# Reshaping a nanobody against a NifU-like domain

A glutamate projected from a helix of our target, a NifU-like domain protein from Acholeplasmataceae, placing a negative charge beside a largely hydrophobic patch.

The target sequence: MSIEVMTEQVGQIIKRVRPYIQRDGGDIELVNIEDGIVYVKMGGACDGCAAIDITLKQGIETMMLENVPGIIAVVTV

The starting nanobody: QVQLQESGGGLVQPGGSLRLSCAASGFTLDDYNMYWVRQAPEKGLEWVSTIYAGSDTAYYKDSVKGRFTVSRDNAKNTLYLQMNSLKPEDAAQYYCARLSDDYNHELYRGQGTQVTVSS

Here is the predicted structure of the unmutated complex.
């Protein structure tokens, strides 16, 4: 799968989840995809909330892993 | 120094089982999210399973759900992948992996272990 197709599919997932994150006072932005690893930047009201950040990160990672071939992990930067 | 050593691969017939091991040194497995990935010849890496740090919660690629189980033995600092009901499409080099702690978040993995499923 090309990096262009992978980036488009990741972008579609981010577009779908972003309104729900923004409703809770946060935000999400795609920074890069390299070697199957998706780099995202997350901000907003729960920037320092480790438990919410962990649950949200794991949910986003699982969604990308299940829906985008070639993705291996999602990390926040 | 972070090191991962995969083992337990081999030749099995369809419907058979294998248990892969991933011995870790230089870090405590339970402190990190751990990944199983695989690579068939001339294919890219494919995600198989994730087990999250400090948790028994694991997630699986749809095509392996119900057949594969990841587990951790903290006393041996070893990650396992129990693979049941193996299919020809499961044949691949299997790696356990961890992300690095630095800004680059590189994927640490071992040399892998080969799983071959013969018809």
């Amino acid at each position: 799968m090309s990096i262009e197709v992978m980036t488009e599919q990741v972008g579609q997932i981010i577009k779908r989840v972003r309104p729900y994150i923004q409703r809770d006072g946060g935000d999400i932005e795609l920074v890069n995809i390299e070697d199957g690893i998706v780099y995202v930047k997350m901000g907003g009201a729960c920037d320092g909330c480790a438990a919410i950040d962990i649950t949200l990160k794991q949910g986003i990672e699982t969604m990308m892993l299940e829906n985008v071939p070639g993705i291996i992990a999602v990390v926040t930067v | 120094q972070v090191q991962l050593q995969e083992s337990g691969g081999g030749l099995v017939q369809p419907g058979g089982s294998l248990r892969l091991s991933c011995a870790a040194s230089g870090f405590t497995l339970d402190d990190y999210n751990m990944y199983w990935v695989r690579q068939a010849p001339e294919k890219g890496l494919e995600w198989v399973s994730t087990i999250y740090a400090g948790s028994d919660t694991a997630y699986y690629k749809d095509s392996v759900k119900g057949r594969f189980t990841v587990s951790r033995d903290n006393a041996k600092n070893t990650l396992y992948l129990q693979m049941n009901s193996l299919k020809p499409e499961d044949a691949a080099q299997y790696y356990c992996a961890r992300l690095s702690d630095d800004y680059n978040h590189e994927l640490y993995r071992g040399q892998g272990t080969q799983v071959t499923v013969s018809s």

All structures and binding outcomes here were computed, so experiments might show something different. Numbering ran sequentially along each chain, not by an antibody scheme.

That glutamate, Glu61, initially accepted hydrogen bonds from binder Tyr35 and Tyr52. The binder's CDR3 loop covered target Ile37, Tyr39, Ile72, Ala73 and Val75, while framework Trp47 rested on the helix. Each step modified the best design so far, the incumbent.

## T57P

Binder Thr57, in CDR2, had no lasting contact with the target. It seemed from the prediction that T57P left affinity higher, and the variant became the incumbent. Proline made no lasting contact either, so contacts did not explain the gain; it may have stiffened the loop.

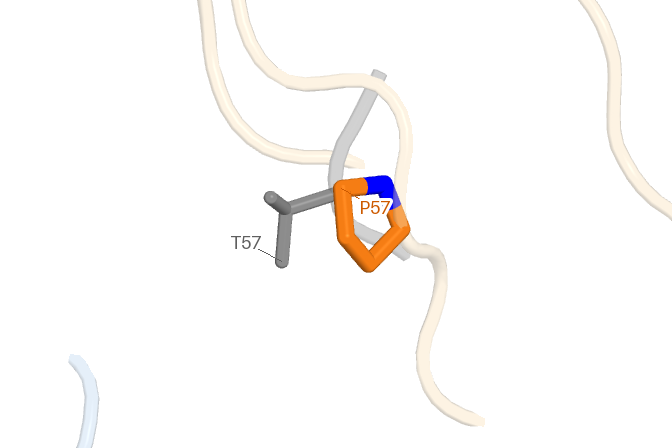
T57P, old side chain gray and new orange, with no target residue (blue elsewhere) close enough to draw. Only one of the repeated predictions is pictured each time, with dashes for its possible hydrogen bonds; the text follows the consensus of the predictions, so the two can differ.

## T50G/N104V/L107W

In the binder, CDR2's Thr50 grazed target Glu61 and Leu65, while in CDR3 Asn104 made a backbone hydrogen bond to target Tyr39 and Leu107 brushed Ile72. With T50G/N104V/L107W, predicted binding deteriorated, and the incumbent stayed. The tryptophan reached target Ile37 and Ile72, but the pose shifted and binder Tyr35 lost Glu61. That loss perhaps outweighed new CDR2 contacts.

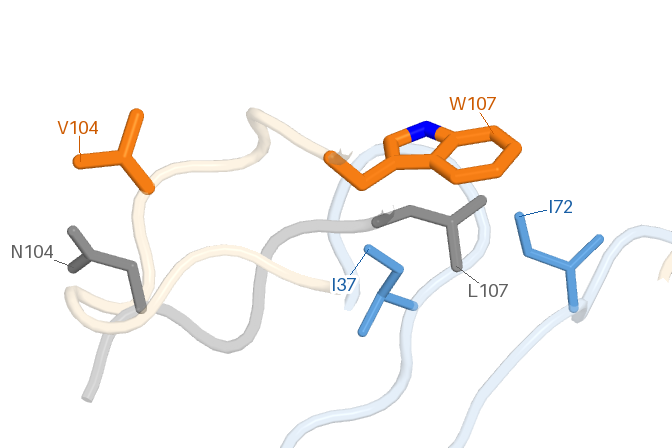
L107W and N104V, with target Ile37 and Ile72.

## Y52E

Binder Tyr52, in CDR2, lay against target Gln58 and Glu61 and hydrogen-bonded to Glu61 and Thr62. In silico, the Y52E variant's affinity declined steeply. No reliable pose emerged. Putting an acid beside target Glu61 probably traded a hydrogen bond for repulsion.

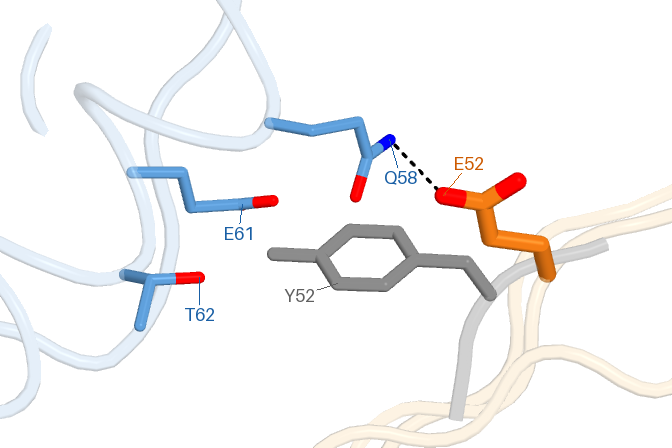
Y52E, with target Gln58, Glu61 and Thr62.

## N104P/L107I

Binder Asn104 still had its backbone bond to target Tyr39, and Leu107 its glancing contact with target Ile72. N104P/L107I appeared to leave modelled affinity higher, and both replacements were kept. Proline only skimmed Tyr39, but isoleucine settled against target Ile37 and Ile72. Binder Tyr59 gained a hydrogen bond to target Gln58, and binder Lys61 a salt bridge to target Glu66. A better hydrophobic fit, a stiffer loop, or both could have helped.

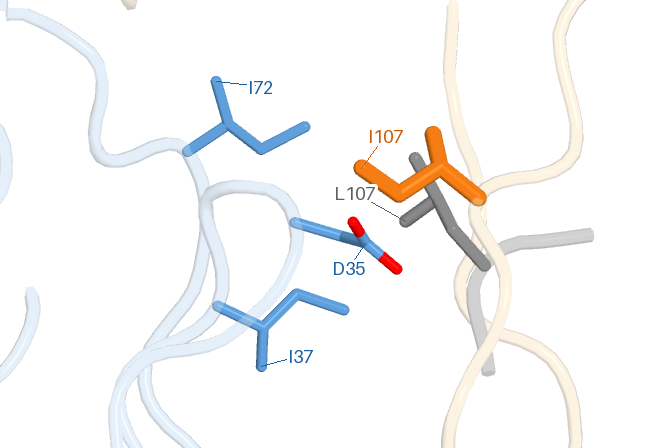
L107I, with target Asp35, Ile37 and Ile72.

## P104D/E106R

In CDR3, Pro104 lightly touched target Tyr39, and Glu106 had no regular partner. With P104D/E106R, computed binding deteriorated relative to the incumbent. Neither newcomer engaged the target, and binder Tyr59 and His105 lost their hydrogen bonds to it. Removing proline may have loosened the loop.

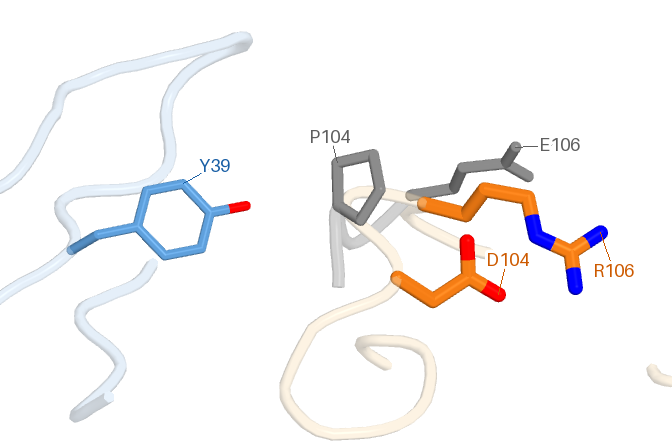
P104D/E106R, with target Tyr39.

## S55G/L99V/E106R

Binder Leu99, in CDR3, rested on target Ile37 and Ala73, whereas binder Ser55, in CDR2, and Glu106 made no stable contact. In silico, the S55G/L99V/E106R variant's affinity improved, making it the incumbent. Val99 and Arg106 only grazed the target, and Gly55 stayed clear. However, framework Leu45 gained a backbone-to-backbone hydrogen bond with target Gly70 and contact with Ile72, while binder Tyr35 reached target Leu65. The nanobody may have seated better, though no single replacement could be credited.

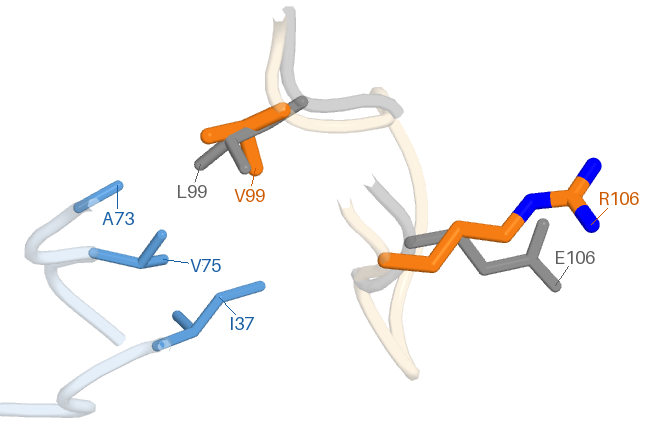
L99V and E106R, with target Ile37, Ala73 and Val75.

## Y35F/V99A/P104R

Binder Tyr35, in CDR1, hydrogen-bonded to target Glu61 and also leaned on Leu65 and Ala73; binder Val99 and Pro104 skimmed the target's strands. Y35F/V99A/P104R seemed to leave predicted affinity far lower. The complex could not be modelled confidently. Phenylalanine's missing hydroxyl was one suspect, but two other side chains had changed with it.

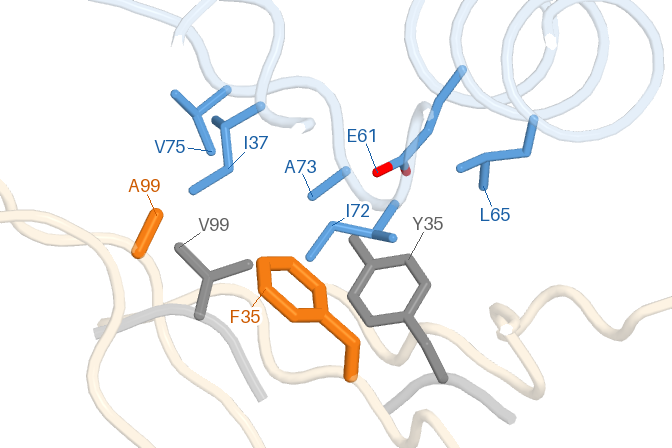
Y35F and V99A, with target residues including Ile37, Glu61, Leu65 and Ala73.

## Y52E/I107L

Binder Tyr52 now lay on target Gln58 and bonded to Glu61, while binder Ile107 spanned target Ile37 and Ile72. With Y52E/I107L, modelled binding deteriorated sharply. The glutamate kept Gln58 but lost the Glu61 bond, and the leucine kept only Ile72. Given its earlier result alone, Y52E probably accounted for much of the drop.

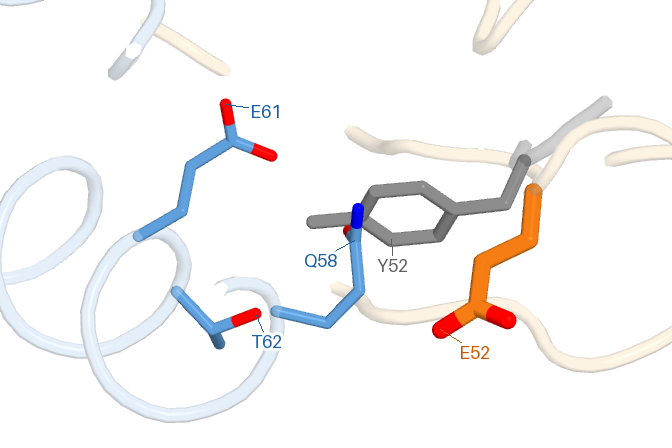
Y52E, with target Gln58, Glu61 and Thr62.

## I107V

I107V trimmed one carbon from the binder side chain lying across target Ile37 and Ile72. In silico, affinity was on par with the incumbent, which was retained. Valine held both contacts, although framework Val37 lost touch with target Ile72. A compact side chain branched near the backbone apparently sufficed.

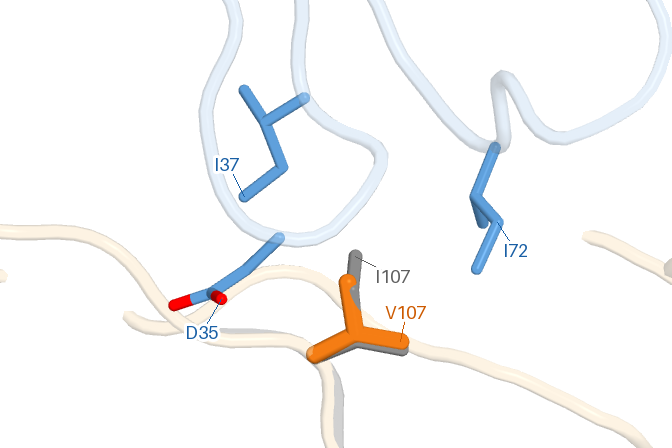
I107V, with target Asp35, Ile37 and Ile72.

## Y52T

Y52T kept a hydroxyl but removed the ring with which binder Tyr52 reached target Gln58 and Glu61. The replacement seemed to leave computed affinity lower. Threonine scarcely met Gln58 and made no bond to Glu61, presumably because its hydroxyl sat too near the backbone.

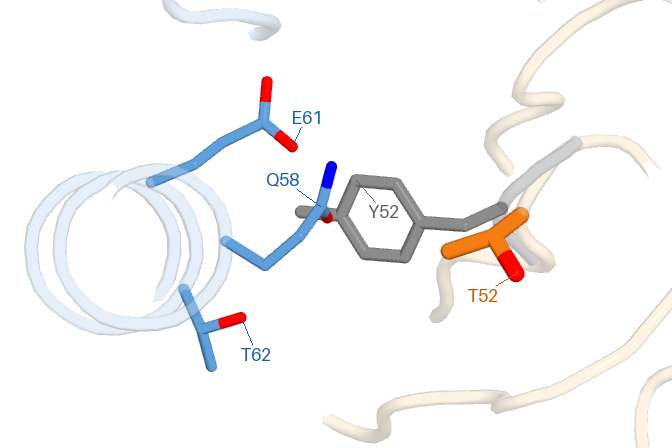
Y52T, with target Gln58, Glu61 and Thr62.

## I107W

I107W put a large aromatic group where binder Ile107 met target Ile37 and Ile72. Relative to the incumbent, predicted binding deteriorated greatly. Tryptophan lay on target Ile72 and Ala73 instead, while binder Leu45 lost its bond to target Gly70 and binder His105 left target Val75. Its bulk probably pried neighbouring contacts apart.

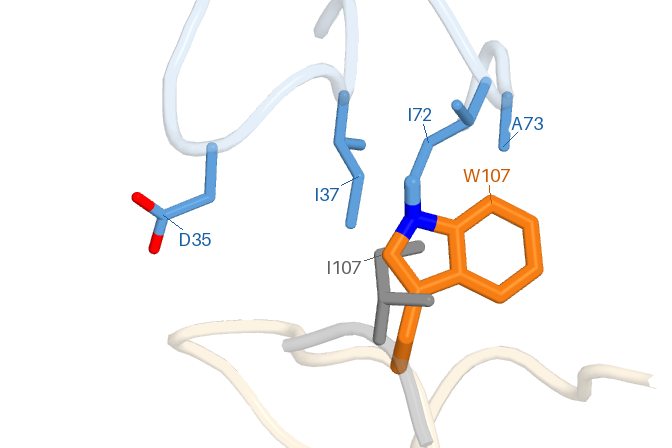
I107W, with target Asp35, Ile37, Ile72 and Ala73.

## Y35H/Y52T

Y35H/Y52T replaced both binder tyrosines that hydrogen-bonded to target Glu61. In silico, affinity fell far below the incumbent's. There was no trustworthy pose to inspect. Since Y52T alone had cost less, histidine likely added to the damage, perhaps by falling short of Glu61.

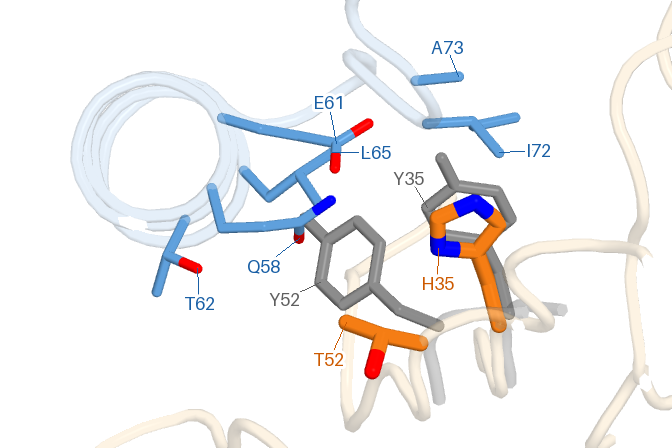
Y35H/Y52T, with target residues including Gln58, Glu61 and Leu65.

## N33T/P57T/V99L

Binder Asn33, in CDR1, had no steady partner, Pro57 grazed target Gln58, and binder Val99 brushed target Ile37, Ala73 and Val75. N33T/P57T/V99L appeared to leave predicted affinity about where it was, so the incumbent remained. Leucine pressed on Ile37 and Ala73 again, while binder Tyr35 lost target Leu65 and Glu61, hydrogen bond included. Gains and losses may have cancelled.

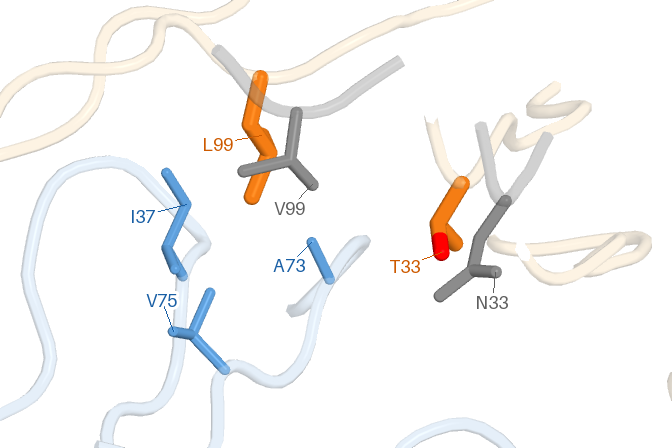
V99L and N33T, with target Ile37, Ala73 and Val75.

## Y35H/P104V

In the incumbent, Tyr35 engaged target Glu61, Leu65 and Ala73, and binder Pro104 just reached target Tyr39. With Y35H/P104V, computed binding deteriorated severely. No dependable pose resulted. Losing tyrosine's reach was a plausible cause, although a more flexible CDR3 could have contributed.

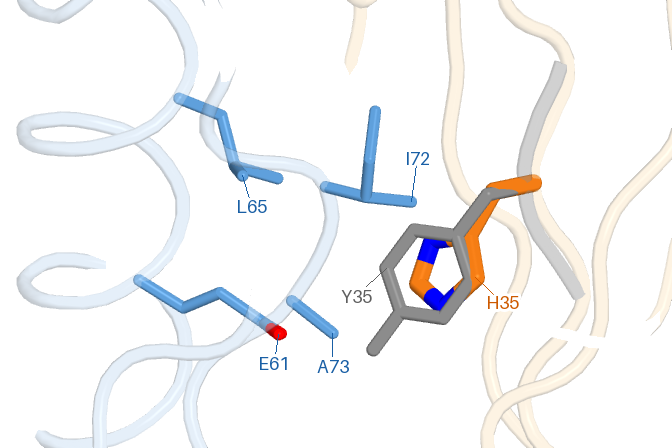
Y35H laid onto the incumbent's pose, with target Glu61, Leu65, Ile72 and Ala73.

## Y35D/I107W

Y35D/I107W altered the binder's tyrosine beside target Glu61 and its isoleucine on target Ile37 and Ile72. In silico, affinity declined drastically. The binder's placement was uncertain. Tryptophan had already been costly alone, and aspartate probably added repulsion from Glu61.

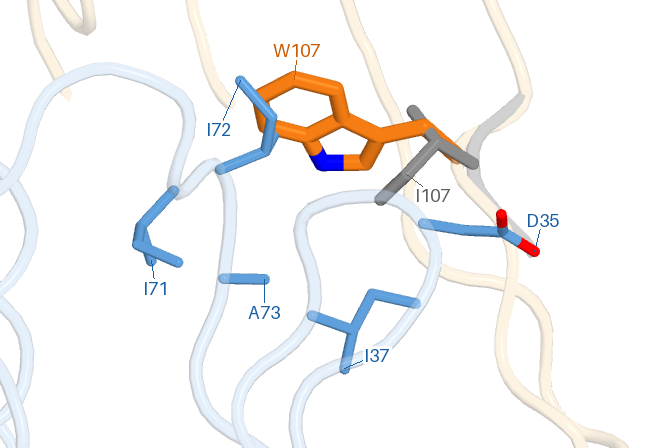
I107W laid onto the incumbent's pose, with target residues including Ile37, Ile72 and Ala73.

## Y52N

Y52N placed a small neutral amide where binder Tyr52 met target Gln58 and Glu61. It seemed to leave modelled affinity far lower. Asparagine only brushed Gln58 and missed Glu61, while binder Tyr59 lost its bond to target Gln58 and its contact with Thr62. Avoiding negative charge was apparently not enough; this position also seemed to need length and a ring.

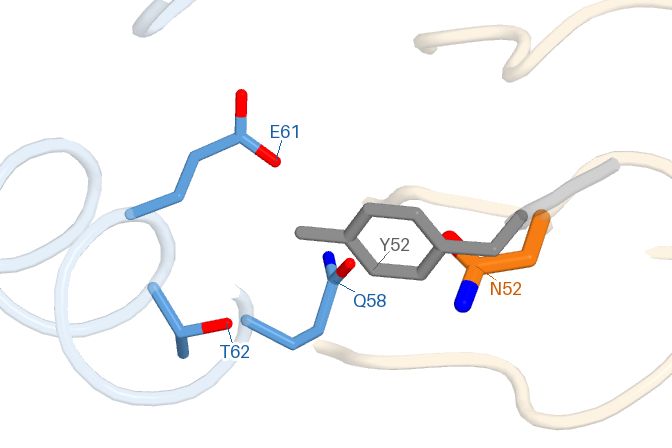
Y52N, with target Gln58, Glu61 and Thr62.

## S55G/T57P/L99V/N104P/E106R/L107I

The best design overall emerged at the sixth step, carried these six replacements, and was predicted to bind far better than the starting nanobody.

Its sequence: QVQLQESGGGLVQPGGSLRLSCAASGFTLDDYNMYWVRQAPEKGLEWVSTIYAGGDPAYYKDSVKGRFTVSRDNAKNTLYLQMNSLKPEDAAQYYCARVSDDYPHRIYRGQGTQVTVSS

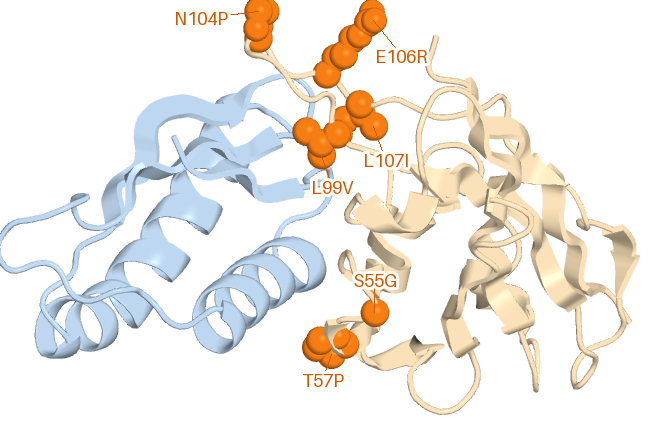
The final complex, target pale blue and binder pale orange, with side chains that differ from the start as orange spheres.

So what did this target want? Along its helix, the predictions favored tyrosines at binder positions 35 and 52, each offering a ring for packing and a hydroxyl for target Glu61. The evidence was firmer for Tyr52, since Tyr35 was never replaced alone and one variant lost its hydrogen bond at no net cost. Around them, binder Tyr59 bonded to target Gln58, binder Trp47 covered target Thr62, Leu65 and Glu66, and binder Lys61 paired with that last acid.

Over the strands and loops, the predictions favored isoleucine or valine at binder position 107, spanning target Ile37 and Ile72. In the best design, binder Tyr103 and His105 also lay against target Tyr39, and binder Leu45 shared a backbone bond with target Gly70. Proline helped at binder position 57 and belonged to a favorable pair at 104. The choices to avoid, by these predictions, were acidic or short side chains facing target Glu61, and tryptophan at binder position 107.